# Interface edits in a minibinder against a ribonuclease P protein

The binder covered a surface of the ribonuclease P protein component from Chlorobiaceae that spanned a helix, a largely hydrophobic set of strands and a lysine-rich loop. The binder itself was a helical miniprotein of 75 residues. All structures and changes in binding were computed predictions, not laboratory measurements.

Target sequence: MSGRNDMPCGAHVHSLKKYEILRGRKAISRLFSSGDSLGSAVIRLLYMTLPAENGCRRSLPKVLFVVGKKKRPRAVDRNRIKRLMKEAYRYEKQLAMQCAKRHASEEDALLCMALVYTGKKLEIPSAGRFRKEVRFLLEGLLKAPSQG

Starting binder sequence: GQQEILPLVRKYYREGKLSKSEMKRAKKLVRAEAKRQGFNLSEEQAKDAIDEMVDFADFGIKSPGTFKTAFEIVQ

In the starting model, aspartates on binder helix 3 faced the target loop from G68 to K71. The end of that helix, the following loop and helix 4 gathered around target F32, and helix 4 continued across the strands toward target R44 and T118. Each mutant was made from, and compared with, the best design up to that point, called the reference.

## 1. I61L and E72P

The mutant carrying I61L and E72P was a far poorer predicted binder than the starting design. Binder I61 had rested against target S29 and F32, while binder E72 hydrogen-bonded to target S37 and made a backbone hydrogen bond with target R44. The mutant could not be placed reliably, so its contacts were unknown. Proline may have distorted helix 4, but the edits were not tested separately. The starting design remained the reference.

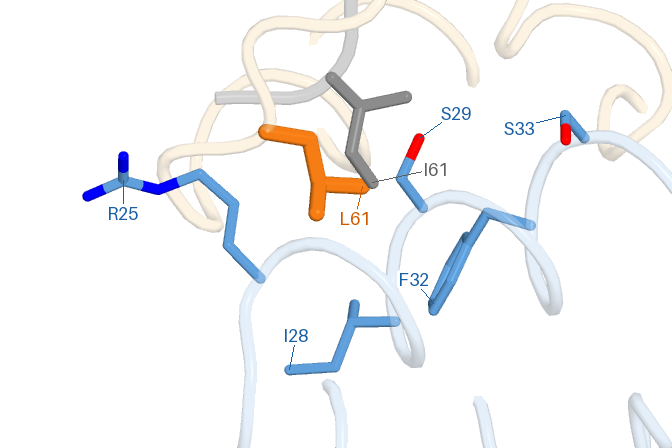
I61L near target S29 and F32, with the old side chain in gray, the new one in orange and target residues in blue. The close-ups each come from a single predicted structure, whose polar contacts are dashed; the text follows the consensus of the predictions, so the two can differ.

## 2. D55A and I73L

With D55A and I73L, predicted affinity fell sharply. Binder D55, on helix 3, had lain along target G68, K69 and K70 and hydrogen-bonded to the backbone of both lysines. Alanine, whose side chain cannot form such bonds, kept no stable contact. On helix 4, L73 met target R44 and V116 instead of T118. Losing the hold on the loop seemed the likelier cause, and the mutant was set aside.

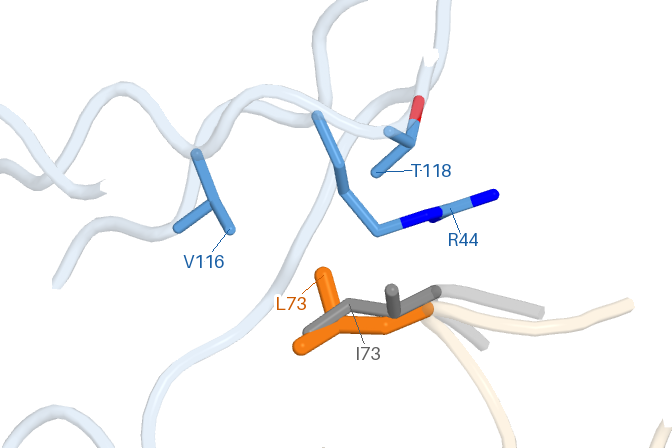
I73L with target R44, V116 and T118.

## 3. V74A and Q75N

Together, V74A and Q75N at the binder's C-terminus were predicted to be harmless. The backbone hydrogen bond between V74 and target K120 gave way to a glancing contact, and N75 lost the faint contact that Q75 had with target R44. Small shifts appeared around target K70 and I28. The terminal side chains apparently contributed little, and the reference was unchanged.

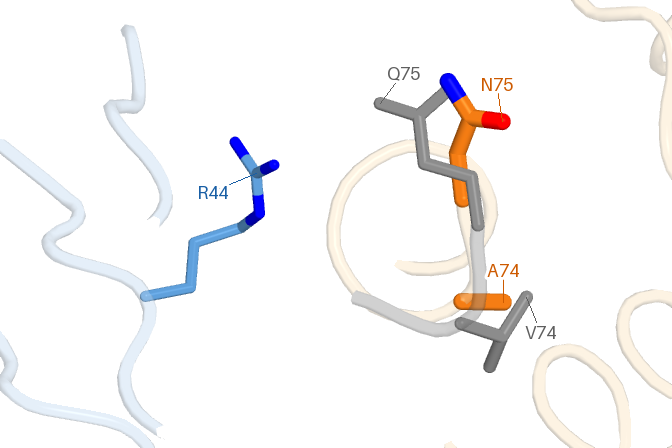
V74A and Q75N beside target R44.

## 4. F59L and I61K

The combination of F59L and I61K came out behind in the prediction and was not kept. On helix 3, L59 preserved the contact with target V66 and also reached target F32. In the binder loop, K61 left target S29 and F32 for R25. Trading a hydrophobic contact for neighboring positive charges could explain the decline, although F59L may have contributed.

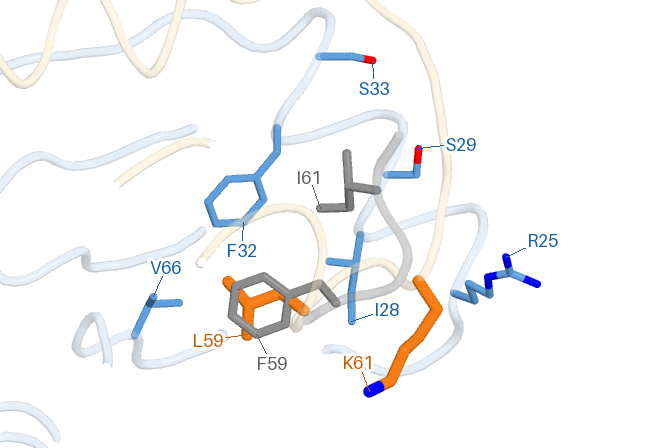
F59L and I61K among target R25, S29, F32 and V66.

## 5. E52W

Predicted affinity rose greatly with the single edit E52W. The glutamate on helix 3 had made no lasting contact, whereas tryptophan reached target V66, G68 and V116. Its broad ring probably covered a nonpolar patch that a charged side chain suited poorly. Binder V54 and I61 also gained contacts with target K70 and I28, respectively. This mutant became the reference.

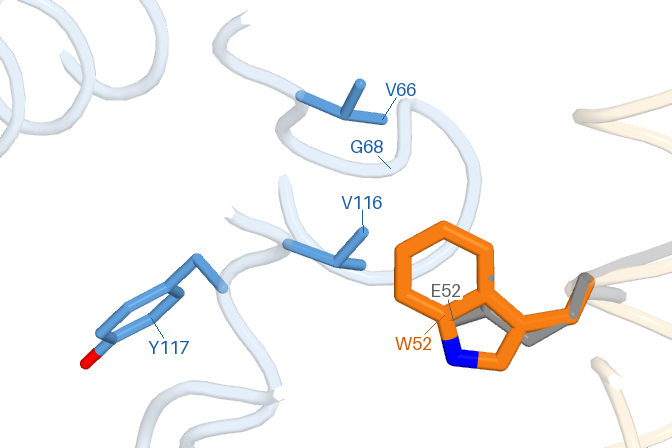
E52W with target V66, G68, V116 and Y117.

## 6. Y12V and V74E

The pair Y12V and V74E was predicted to be very harmful. In the reference, Y12 on helix 1 leaned against target K70, and V74 only grazed target K120. The mutant had no dependable modelled position on the target, so contacts could not show which edit was responsible. Neither was carried forward.

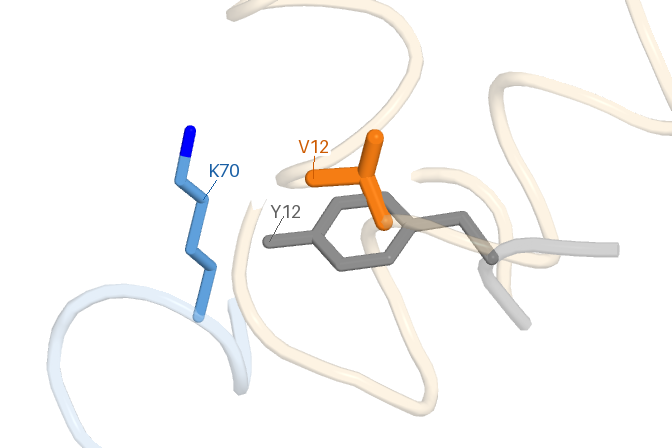
Y12V beside target K70.

## 7. R31K and I73L

Combining R31K with I73L gave a better predicted binder. Binder position 31, on helix 2, had no stable target contact with either side chain. L73 retained the isoleucine's contact with target T118 and added R44 and V116, suggesting that leucine's shape fitted the strands better, though its effect was not isolated. The result also pointed to D55A as the main liability in mutant 2. Both edits joined E52W in the reference.

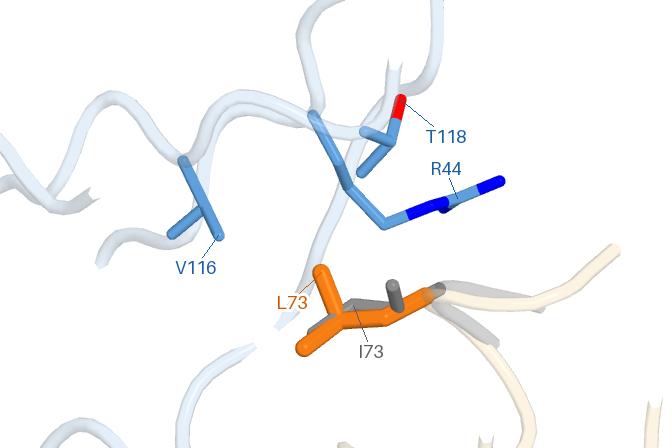
I73L against target R44, V116 and T118.

## 8. F59M and K62L

The mutant with F59M and K62L came out ahead in the prediction. M59 stayed against target V66, reached F32 and made a backbone hydrogen bond with target R25. In the binder loop, K62 had brushed target S29, and L62 made no persistent contact. Flexible methionine may have fitted between the target's helix and strand better than a rigid ring, but a contribution from K62L could not be excluded. Both edits entered the reference.

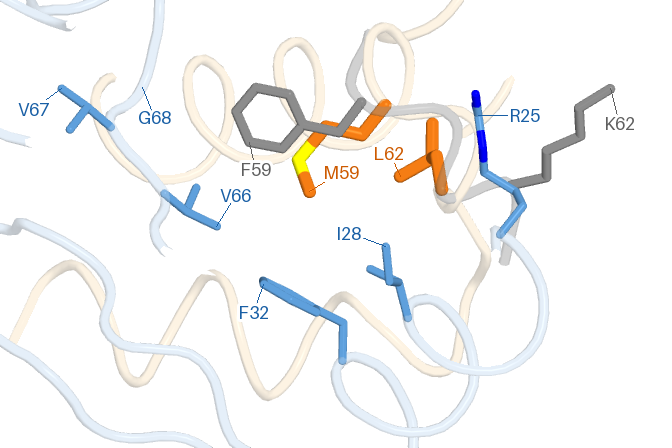
F59M and K62L near target R25, F32 and V66.

## 9. G65Y and T66F

Predicted affinity fell when G65Y and T66F were introduced into helix 4. G65 had lightly touched target F32 and S33, and Y65 merely skimmed S33. F66 kept the threonine's contacts with target F32 and S33 and added S29, but binder M59 lost target V66. The added bulk may have displaced the neighboring interface. The reference was retained.

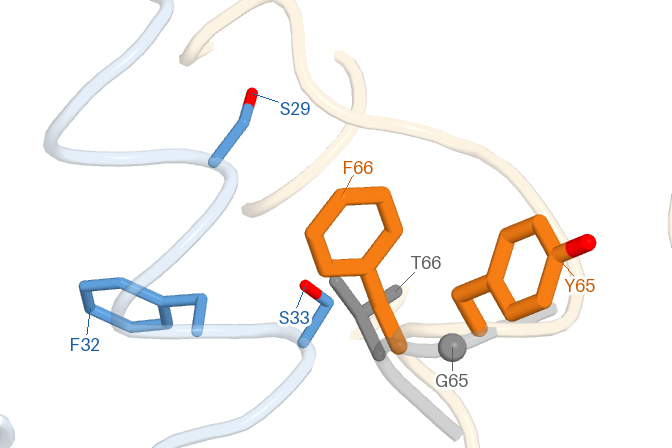
T66F and G65Y with target S29, F32 and S33.

## 10. Q45I and D55Q

The helix 3 edits Q45I and D55Q left predicted affinity about level and were not adopted. Binder position 45 remained at the fringe of target K120. Q55 stayed against target G68 and K69, hydrogen-bonding to the backbone of V67 and K69 instead of K69 and K70. Some binder contacts with target K70 and K71 lapsed, while W52 regained target V66. Set beside D55A, this suggested that hydrogen bonding at position 55 mattered more than negative charge.

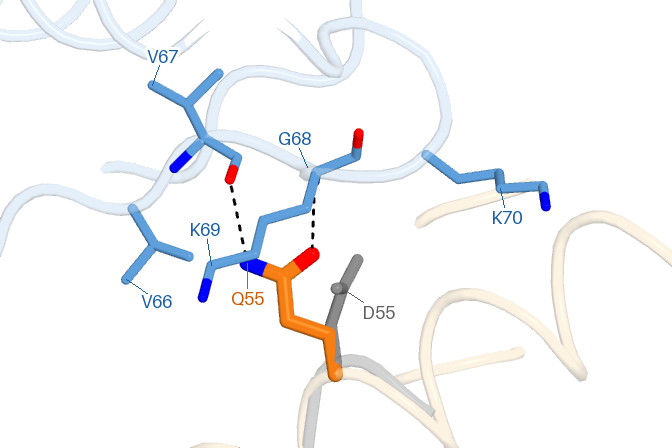
D55Q along target V67, G68, K69 and K70.

## 11. G60D and S63D

In the binder loop, G60D and S63D were jointly predicted to be neutral. Where glycine had scarcely reached target R25, D60 lay against it and formed a salt bridge and a backbone hydrogen bond. Binder position 63 exchanged a marginal contact with target S33 for one with S29. The new interactions brought no net gain, perhaps because water competes for charged groups at an interface edge. The reference stood.

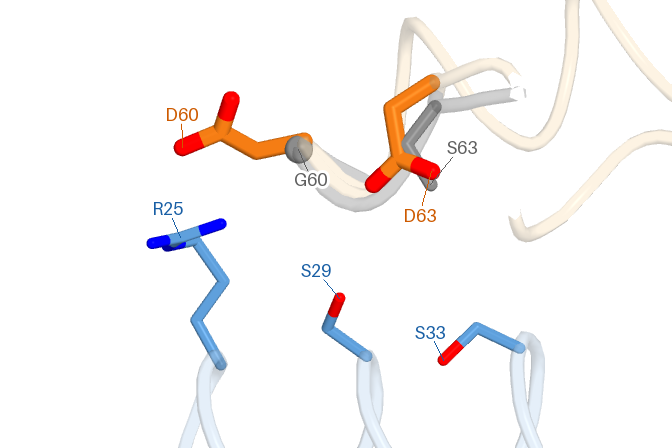
G60D and S63D near target R25, S29 and S33.

## 12. D48Y and D51Y

With D48Y and D51Y on helix 3, the mutant roughly matched the reference in the prediction and did not replace it. Both aspartates had formed salt bridges with target K71, and D48 also with target K120. Those pairings disappeared, but Y48 lay against target K71 and Y51 against K70 and K71. Aromatic rings can rest along the hydrocarbon part of lysine, which may have compensated.

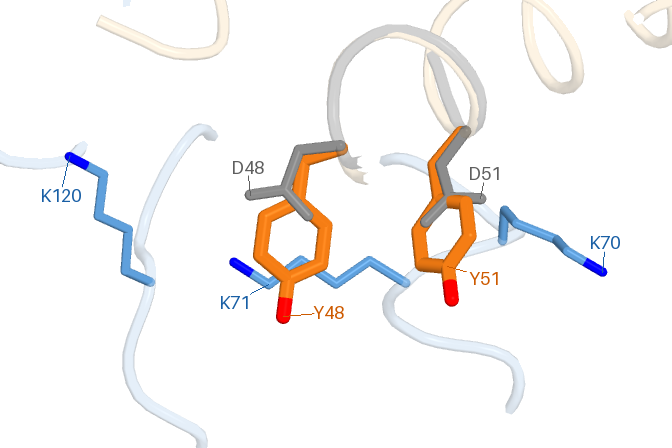
D51Y and D48Y with target K70, K71 and K120.

## 13. Y12L and G65A

Little changed in predicted affinity with Y12L and G65A. L12 made only slight contact with target K70, where tyrosine had sat closely, and A65, like glycine, just reached target F32 and S33. Binder D58 gained close contact with target K69. The ring at position 12 thus appeared dispensable and a methyl group at 65 tolerable. Neither edit was kept.

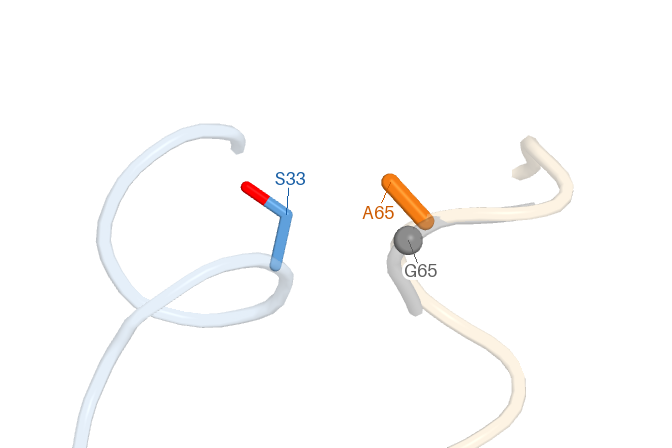
G65A beside target S33.

## 14. D51K and E72Y

The edits D51K and E72Y were predicted to be harmless, without improving on the reference. K51 lost the salt bridge to target K71 but lay alongside K70 and K71. Y72 gave up the hydrogen bond to target S37 while preserving its contact and backbone hydrogen bond with target R44. Neither acidic side chain seemed essential, and at position 72 an intact backbone may have mattered more.

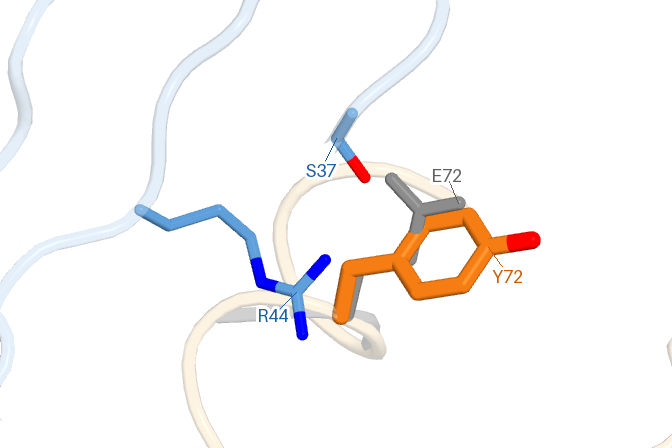
E72Y with target S37 and R44.

## 15. D51H and I61V

The mutant bearing D51H and I61V was a comparable predicted binder, leaving the reference in place. H51 remained against target K70 without the salt bridge to K71. V61 held target I28 and S29 but no longer reached F32. A smaller branched hydrophobic residue apparently sufficed, perhaps because binder F56, M59 and T66 still covered target F32.

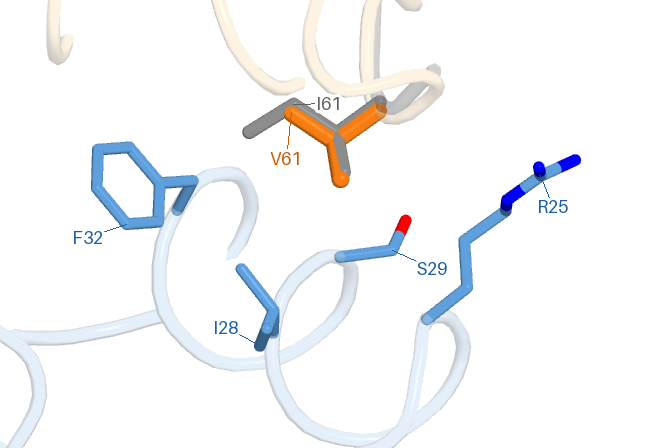
I61V near target I28, S29 and F32.

## 16. L73H

On its own, L73H was predicted to be harmful. Histidine kept the leucine's contacts with target R44, V116 and T118 and added L46, while binder E72 no longer rested against target R44. A polar ring probably suited the nonpolar surface of target L46 and V116 less well than leucine did, despite its wider reach. L73 stayed in the reference.

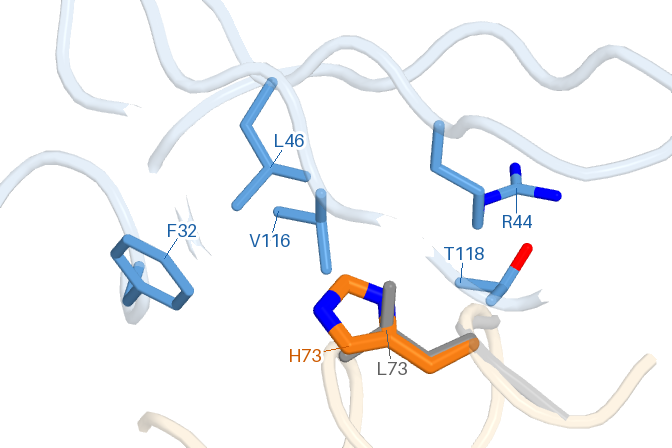
L73H among target R44, L46, V116 and T118.

## 17. Y12D and G60E

Predicted affinity held steady with Y12D and G60E, and they were not carried forward. D12 replaced the tyrosine's contact with target K70 by a salt bridge. E60 settled against target R25, which glycine had hardly reached, and paired with its charge. As in mutant 11, added salt bridges at the periphery gave no evident advantage.

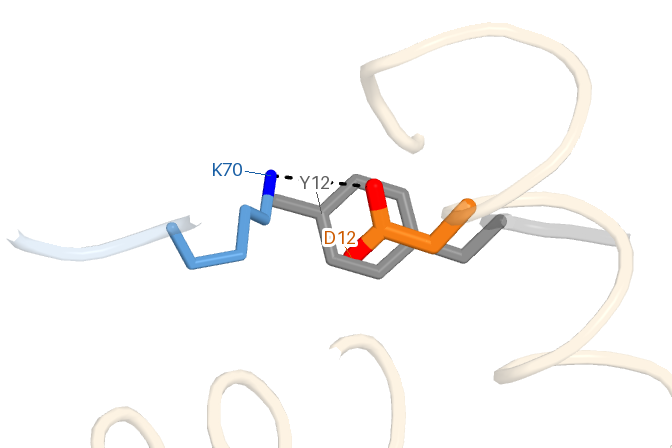
Y12D beside target K70.

## The final design and the target's preferences

The best design was mutant 8, which carried R31K, E52W, F59M, K62L and I73L. It was a far better predicted binder than the starting design, and its interface was modelled with confidence.

Final binder sequence: GQQEILPLVRKYYREGKLSKSEMKRAKKLVKAEAKRQGFNLSEEQAKDAIDWMVDFADMGILSPGTFKTAFELVQ

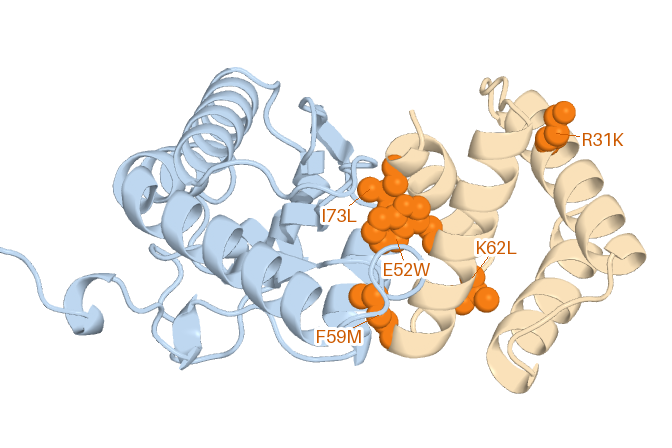
The final complex, with the target in pale blue, the binder in pale orange and side chains that differ from the start as orange spheres.

The predictions favored hydrophobic coverage of the target's strands and adjacent helix. The clearest preference was for tryptophan at binder position 52, over target G68 and V116 and near V66. Leucine at 73, against target R44, V116 and T118, and methionine at 59, between target F32 and V66, also appeared favorable, though each arrived with a second edit. Isoleucine or valine at 61 suited the target helix. Binder F56 and T69, never varied, joined T66 around target F32.

At the target's lysine-rich loop, the predictions appeared to favor a side chain at binder position 55 that could hydrogen-bond to the backbone, either aspartate or glutamine. Charge pairing seemed less important, since mutants that removed salt bridges at binder positions 48 and 51, or added them at 12 and 60, came out level.

The predictions disfavored histidine at binder position 73. On the less direct evidence of paired edits, they also argued against alanine at 55, lysine at 61, proline at 72, large aromatic residues at 65 and 66 together, and the combination of Y12V with V74E.